Nanobody variants against the ribonuclease VapC

The target is a VapC ribonuclease from Candidatus Pacearchaeota. The site is mostly helical, with nonpolar residues bordered by charged ones. All structures and binding changes here come from computation, and none was measured.

Target sequence: MRAMIYIDANIFIYSVLDKGDKGKMCKKILTDVALQRLEGCTSPLTWDEVVYTLKKHAPIDEVISQSKEFLKFPNLNFLSTNEQVLNEANELWIKHGLKPRDAIHAATAILNNCKEIISDDSDFDKIRELKRIKIK

Starting nanobody: EVQLVESGGGVVQPGGSLRLSCVASRIISIFGLMAWYRQTPGNQRDWLATIFGEEYRAYADSVKGRFTVSRDNAKNTVYLQMNSLRPEDTALYYCRDLFSDYWGQGTLVTVSS

In silico complex, binder last:
Amino acid sequence: MRAMIYIDANIFIYSVLDKGDKGKMCKKILTDVALQRLEGCTSPLTWDEVVYTLKKHAPIDEVISQSKEFLKFPNLNFLSTNEQVLNEANELWIKHGLKPRDAIHAATAILNNCKEIISDDSDFDKIRELKRIKIK
Amino acid sequence: EVQLVESGGGVVQPGGSLRLSCVASRIISIFGLMAWYRQTPGNQRDWLATIFGEEYRAYADSVKGRFTVSRDNAKNTVYLQMNSLRPEDTALYYCRDLFSDYWGQGTLVTVSS
């Protein structure tokens, strides 16, 4: 089984909202997930961030459609967020000063043996257990 | 639920061109990932091209430069323009909504002298 790569919320957000090179690269990453070239995973928190941000930039009927498609994204593994994840996130927040949301993403990835996270957020570079893959 | 109908297949000589159409039963959203595949008897379906939204297109190495995927959202249609066709392109061609486990019926392309 290939190792999973954790996909941060900004990848999904940019794939919808960014019309330039960043958005195009995010679409490439997500296409590779859909085609099983990458074993992609994420968490329930990603849904919250995606929907919240899209509501600011699109009509509600588009956001509703996009939220349903997000939950059905082909070959994307949604990982659980439980008390163990929150305990790990709390330690990461204390140790590294990450934003709590980033700490939850990082904790979810670490506890599920993801060694890599795809993200535009350089704050993840503080975490030894994860290698951040930049959006080129 | 999306239903997909492929059309535009036929018989063409080597070096020729065809344009395949895939009509979807409902409006495909920006997240709608649409793909083209082909299948020869006794083989798995081979991925050829994907279109993601309006701007992102990806191609298999075997068809890059010869095939172009495009879409017309007003018609709920995805196209596969196939140029410089070769006998090895002879296959049953399918479109697929990558959010779905369902396939269209396919359209047959035969490239022969």
């Amino acid at each position: 089984m290939r190792a999973m790569i954790y996909i941060d919320a900004n990848i999904f957000i940019y794939s919808v909202l960014d019309k330039g090179d960043k958005g195009k690269m995010c679409k490439k990453i997500l296409t590779d997930v859909a085609l099983q070239r990458l074993e992609g995973c994420t968490s329930p928190l990603t849904w919250d961030e995606v929907v919240y941000t899209l509501k600011k930039h699109a009509p509600i009927d588009e956001v509703i459609s996009q939220s349903k498609e997000f939950l059905k994204f082909p070959n994307l593994n949604f990982l659980s967020t439980n008390e163990q994840v929150l305990n790990e996130a709390n330690e990461l927040w204390i140790k590294h000063g990450l934003k709590p949301r980033d700490a939850i993403h990082a904790a979810t990835a670490i506890l599920n043996n993801c060694k890599e996270i795809i993200s535009d957020d350089s704050d993840f570079d503080k975490i030894r257990e994860l290698k951040r893959i930049k959006i080129k | 639920e999306v239903q997909l109908v492929e059309s535009g297949g036929g018989v063409v000589q080597p070096g020729g061109s065809l344009r395949l159409s895939c009509v979807a039963s409902r409006i495909i959203s920006i997240f709608g990932l649409m793909a083209w595949y082909r299948q020869t008897p006794g083989n798995q379906r081979d991925w050829l091209a994907t279109i993601f939204g309006e701007e992102y297109r990806a191609y298999a190495d075997s068809v890059k430069g010869r095939f172009t995927v495009s879409r017309d959202n007003a018609k709920n249609t995805v196209y596969l323009q196939m140029n410089s066709l070769r006998p090895e392109d002879t296959a049953l061609y399918y479109c697929r909504d990558l959010f779905s486990d369902y396939w269209g019926q396919g359209t047959l392309v035969t490239v022969s002298s």

Numbering is sequential along each chain. In the starting model, CDR1 residues Ser29 and Phe31 meet the target's Glu69, and Leu33 lies against its Phe73. CDR2 covers the target's helix around Lys27 and Thr31, framework Trp47 reaches its Leu35 and Arg37, and Phe99 of CDR3 sits near its Pro74. Each variant is built on, and compared with, the best design so far.

The first swap, A58D, replaces a CDR2 alanine that has no lasting target contact. The modelled interface improves, and the swap is kept. Asp58 forms a salt bridge with the target's Arg37, probably supplying a charge partner that alanine could not. The binder's Glu55 also gains a salt bridge, to the target's Lys27.

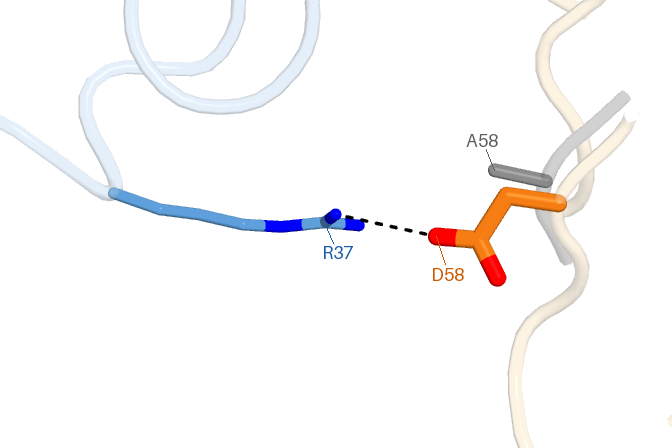
A58D beside the target's Arg37, with the old side chain gray, the new one orange and target residues blue. Throughout, dashed lines are the polar contacts of just the one model drawn; the discussion ignores those that don't recur across predictions.

E55I+Y56S changes that glutamate and its neighbor Tyr56, which rests against the target's Lys27, Lys28 and Thr31. The modelled interface deteriorates sharply, and the nanobody cannot be placed reliably. Losing the charge, the ring or both could be responsible.

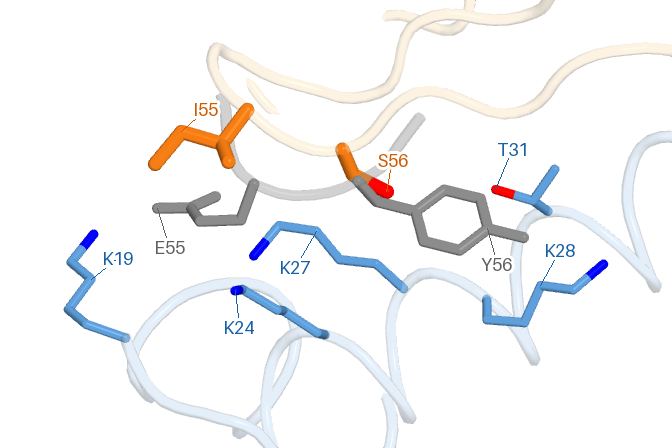
E55I+Y56S with the target's Lys24, Lys27, Lys28 and Thr31.

F52T+Y56Q exchanges two CDR2 aromatics for polar residues, Phe52 having touched the target's Lys27 and Leu30. The result is a large deterioration, with no dependable binding pose. The rings plausibly cover nonpolar parts of this helix, lysine stems included, better than their replacements can.

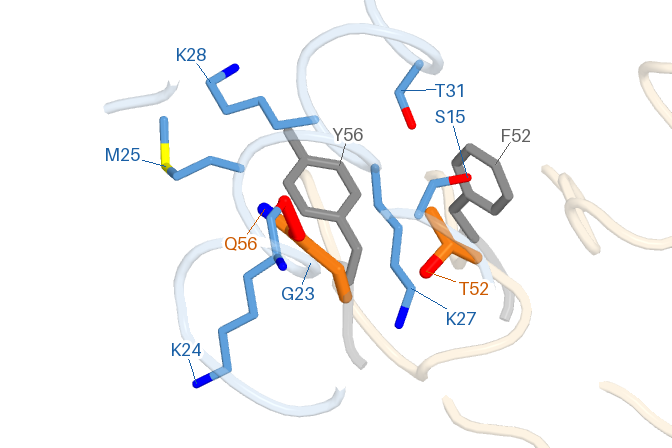
F52T+Y56Q near the target's Lys27, Lys28 and Thr31.

Y56Q alone tests the tyrosine over the target's Lys27, Lys28 and Thr31. The modelled interface deteriorates greatly. Gln56 retains only Lys27, and the binder's Phe31 stops packing against the target's Glu69. This isolated swap suggests that a broad ring spans the helix in a way a flexible amide cannot.

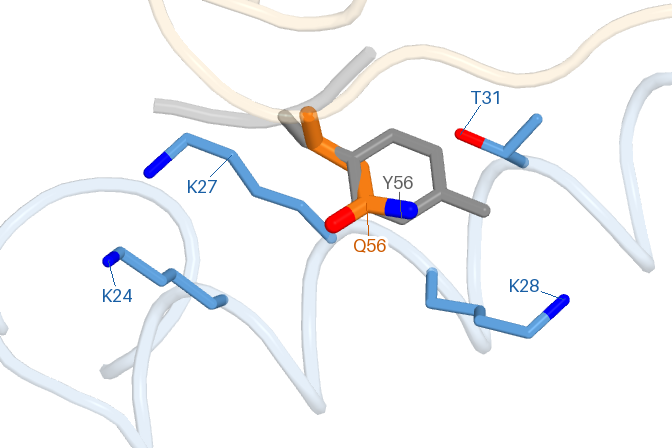
Y56Q with the target's Lys24, Lys27, Lys28 and Thr31.

L33F+E55K enlarges a CDR1 leucine that grazes the target's Thr31, Ala34, Phe73 and Pro74, and reverses the charge paired with its Lys27. A steep deterioration follows, leaving the pose uncertain. Crowding at position 33 and repulsion between lysines are both possible causes.

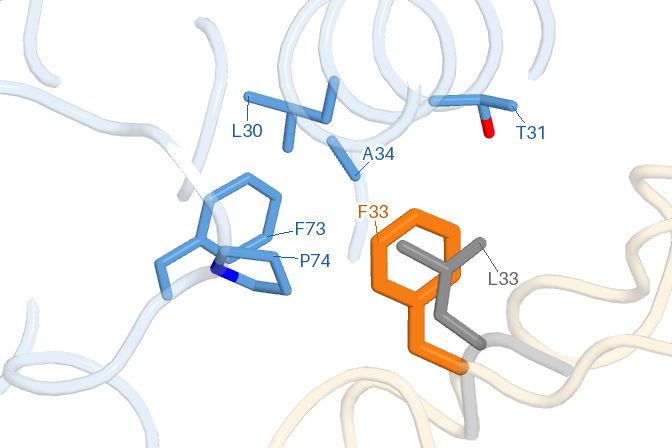
L33F among the target's Thr31, Ala34, Phe73 and Pro74.

F52L+F99N replaces the phenylalanine against the target's Lys27 and Leu30, and the one against its Glu69, Phe73 and Pro74. The modelled interface improves, and both swaps carry forward. Leu52 still touches Lys27, while Asn99 hydrogen bonds to the backbone of Glu69 and leans on the target's Lys72. In CDR1, Arg26 gains a salt bridge and Ser29 a backbone hydrogen bond to Glu69, and Phe31 reaches the target's Phe12. The binder's Thr50 loses the target's Thr31. Smaller side chains may let CDR1 settle closer, though neither swap can be credited alone.

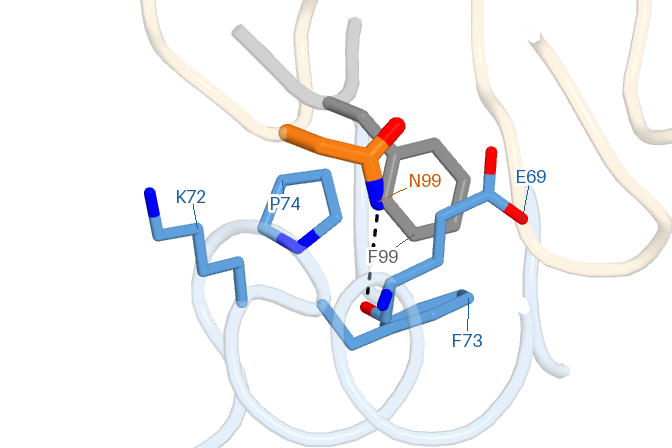
F99N with the target's Glu69, Lys72, Phe73 and Pro74.

L98F puts a ring in place of the CDR3 leucine touching the target's Pro74. The modelled interface deteriorates substantially. Phe98 keeps Pro74 and adds the target's Leu35, but the binder's Leu33 loses Phe73 and its Tyr56 loses a contact with Lys24. The extra bulk seems to shift the neighboring loops.

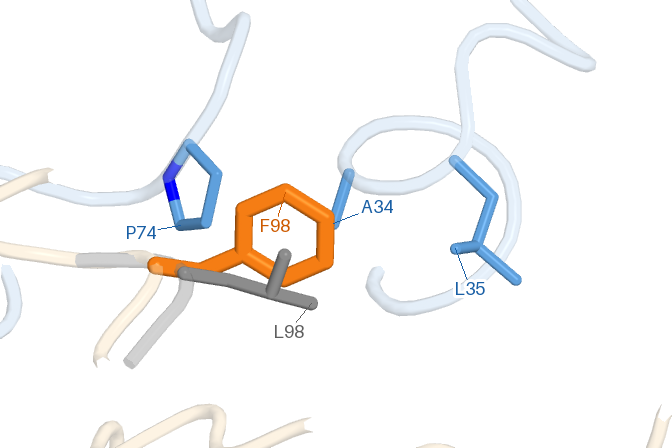
L98F beside the target's Ala34, Leu35 and Pro74.

D58W substitutes tryptophan for the aspartate paired with the target's Arg37. The deterioration is large, and no reliable pose emerges. Tryptophan cannot make the salt bridge and may also be too big here, since uncharged but small alanine allowed a pose.

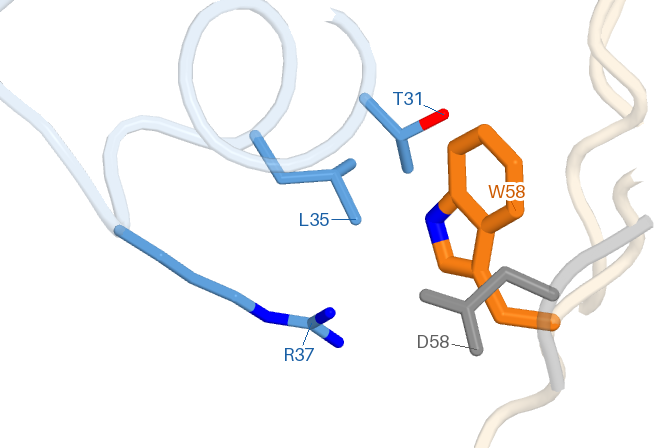
D58W near the target's Thr31, Leu35 and Arg37.

S29Y+G32S alters two CDR1 residues whose backbones hydrogen bond to the target's Glu69. The modelled interface deteriorates markedly. Tyr29 lies along the target's Ser65, Gln66 and Glu69 and hydrogen bonds to Ser65, while Ser32 and Asn99 bond to Glu69. However, the binder's Ile30 and Phe31 lose their backbone bonds to that glutamate. The new contacts apparently do not make up for disturbing the loop's hold on it.

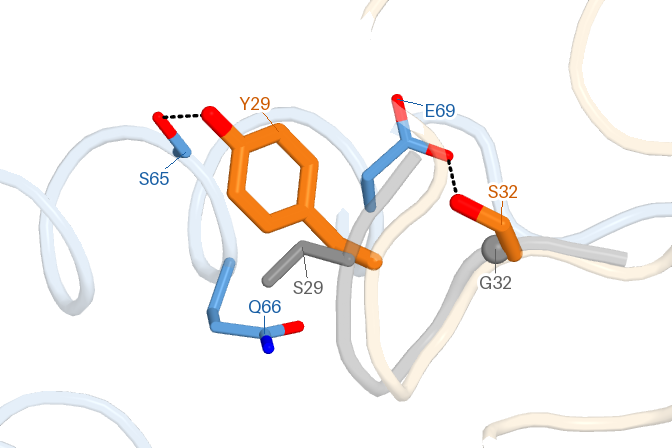
S29Y+G32S with the target's Ser65, Gln66 and Glu69.

Y56D+N99S changes the tyrosine spanning the target's Lys24, Lys27, Lys28 and Thr31, and the asparagine bonded to its Glu69 backbone. The modelled interface deteriorates severely, and the placement becomes doubtful. Aspartate might seem suited to the lysines, but it probably cannot replace the ring's coverage. The shorter Ser99 may contribute too.

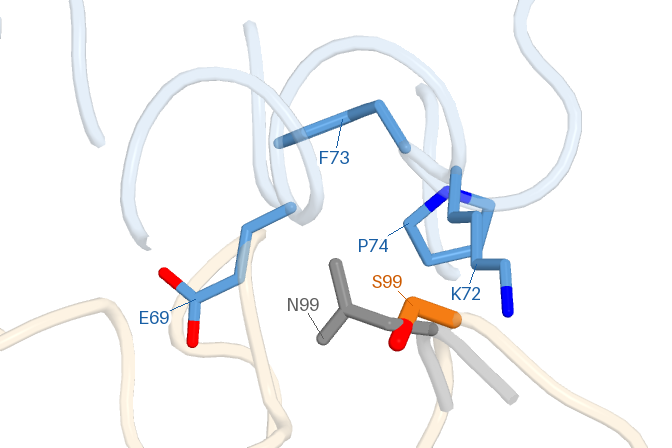
N99S, laid onto the earlier design's pose, with the target's Glu69, Lys72, Phe73 and Pro74.

G32F+L98V replaces the glycine bonded to the target's Glu69 and the leucine on its Pro74. A major deterioration results. Val98 touches the target's Ala34, Leu35 and Pro74, but Phe32 finds no stable contact. The binder's Ser29 and Ile30 lose their backbone bonds to Glu69, and its Phe31 leaves Phe12. Both variants that replace Gly32 disrupt this network, hinting that the loop needs glycine, although each carries another swap.

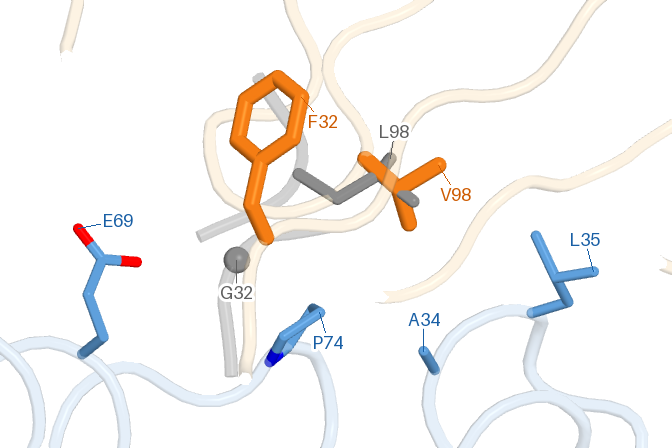
G32F+L98V with the target's Ala34, Leu35, Glu69 and Pro74.

F31T+Y56F shrinks the phenylalanine nestled among the target's Phe12, Val16, Val50, Glu69 and Phe70, and removes the hydroxyl from the tyrosine over the lysines. The modelled interface deteriorates heavily, with no trustworthy pose. Threonine would likely leave the largely hydrophobic pocket underfilled, though the hydroxyl may also matter.

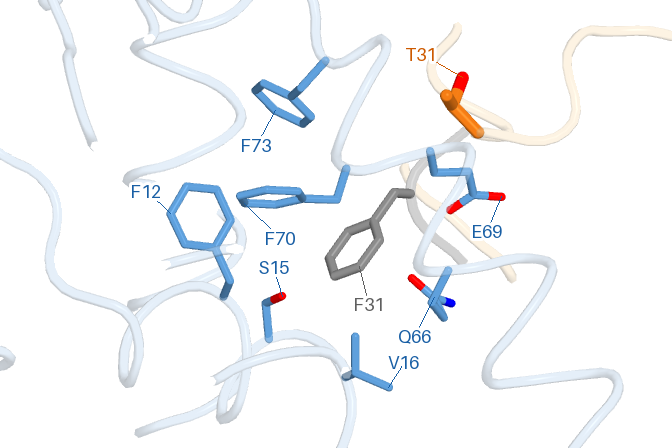
F31T among the target's Phe12, Val16, Glu69 and Phe70.

I28R+L52Q swaps a CDR1 isoleucine that only brushes the target's Glu69 and the leucine against its Lys27. The modelled interface deteriorates by a wide margin. Arg28 stays peripheral and forms no salt bridge. Gln52 keeps Lys27 and hydrogen bonds to the target's Thr31, but the binder's Gly32, Leu33 and Tyr56 lose their links to Glu69, Ala34 and Lys24, respectively. Position 52 may prefer a nonpolar residue, though neither polar replacement there is tested alone.

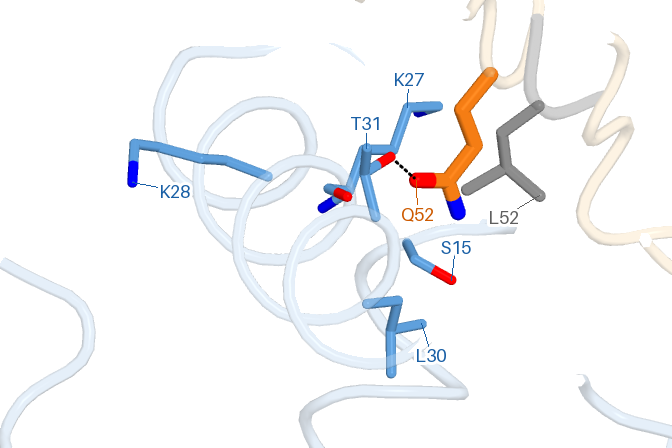
L52Q near the target's Lys27, Leu30 and Thr31.

L33A+Y56F trims the leucine against the target's Ala34, Phe73 and Pro74 and again takes the hydroxyl off Tyr56. The deterioration is considerable. Ala33 reaches only Pro74, and Phe56 holds Lys27, Lys28 and Thr31 but not Lys24. New contacts elsewhere, such as the binder's Leu52 with Phe73, do not compensate. Alanine is probably too small for this patch, but the tyrosine swap may share the blame.

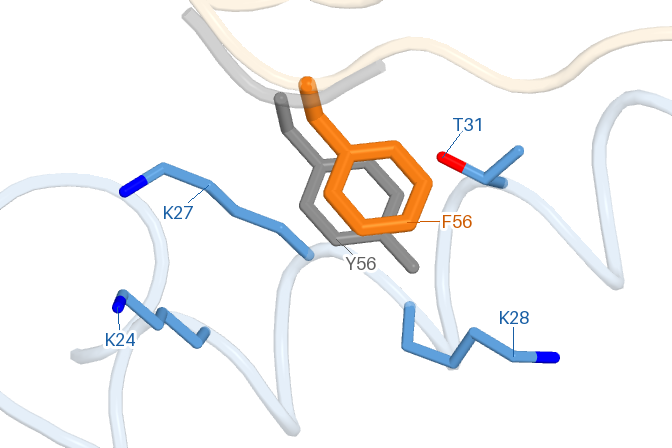
Y56F with the target's Lys24, Lys27, Lys28 and Thr31.

I30Q+F31K makes two CDR1 residues polar: Ile30, which touches the target's Val16 and Gln66, and Phe31 in the pocket. The modelled interface deteriorates drastically, and the pose is unresolved. Despite the nearby Glu69, burying a lysine among nonpolar residues is likely costly, and glutamine may suit Val16 poorly.

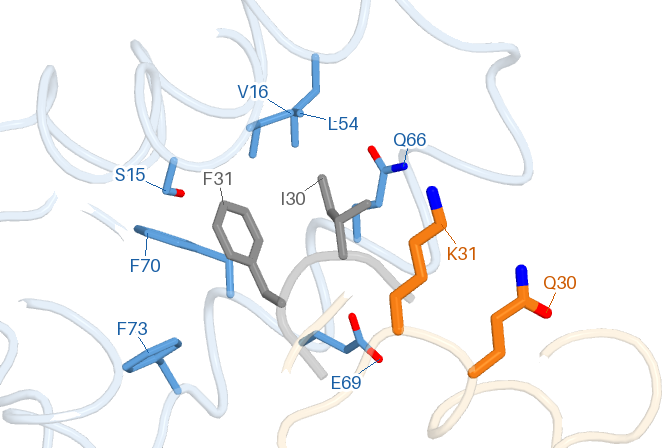
I30Q+F31K, laid onto the earlier design's pose, with the target's Val16, Gln66, Glu69 and Phe70.

L33V+R57T shortens the leucine against the target's Ala34, Phe73 and Pro74 and replaces a CDR2 arginine with no persistent contact. The modelled interface improves, so both swaps stay. Val33 retains the same partners, Thr57 remains off the target, and the binder's Leu52 gains Phe73. Valine may fit more snugly, or losing a positive charge may help near this lysine-rich helix. The contacts do not settle which.

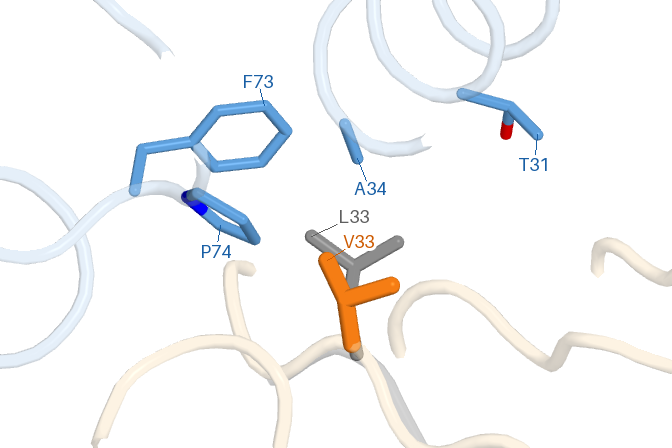
L33V among the target's Thr31, Ala34, Phe73 and Pro74.

S29A+T50K changes the serine whose backbone bonds to the target's Glu69 and a CDR2 threonine lightly touching its Leu35. The modelled interface deteriorates strongly, leaving no credible pose. Alanine could still make the backbone bond, so a long, charged lysine near Leu35 and Arg37 is the likelier cause, though this is untested.

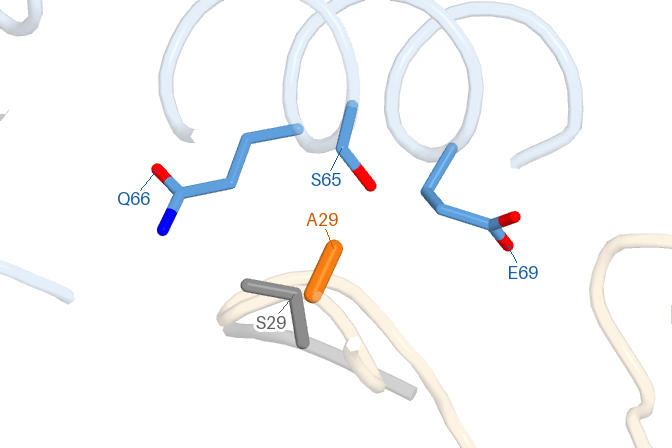
S29A with the target's Ser65, Gln66 and Glu69.

The best design overall carries L33V+F52L+R57T+A58D+F99N. Its interface is predicted with confidence and is much improved over the starting model.

Final nanobody: EVQLVESGGGVVQPGGSLRLSCVASRIISIFGVMAWYRQTPGNQRDWLATILGEEYTDYADSVKGRFTVSRDNAKNTVYLQMNSLRPEDTALYYCRDLNSDYWGQGTLVTVSS

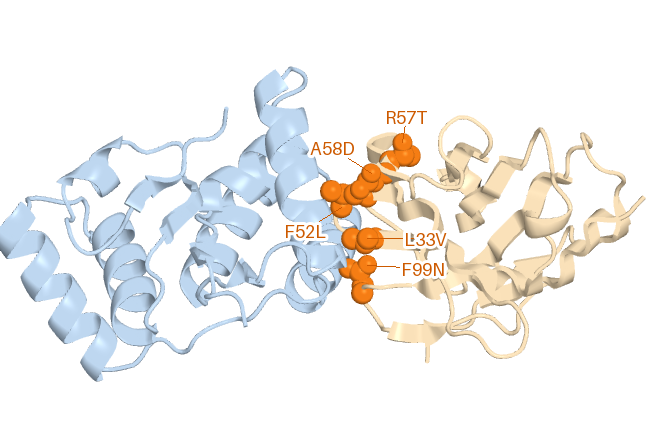
The final complex, with the target pale blue, the binder pale orange and side chains that differ from the start as orange spheres.

The predictions favor a binder whose CDR1 backbone, from Ser29 to Gly32, hydrogen bonds to the target's Glu69, supported by the Arg26 salt bridge and Asn99. They favor nonpolar Ile30 against the target's Val16, and aromatic Phe31 in the pocket around its Phe12 and Phe70. Medium-sized aliphatic residues at binder positions 33, 52 and 98 suit the surface around the target's Phe73 and Pro74. Tyr56 covers the target's Lys27, Lys28 and Thr31, and Asp58 pairs with its Arg37 despite lying near its like-charged Asp32.

The clearest things to avoid, each tested alone, are glutamine at binder position 56, tryptophan at 58 and phenylalanine at 98. Paired swaps also argue, less firmly, against polar residues at 30, 31 and 52 and against replacing Gly32. In these models, an added contact is of little use if it unsettles the CDR1 loop or the packing around it.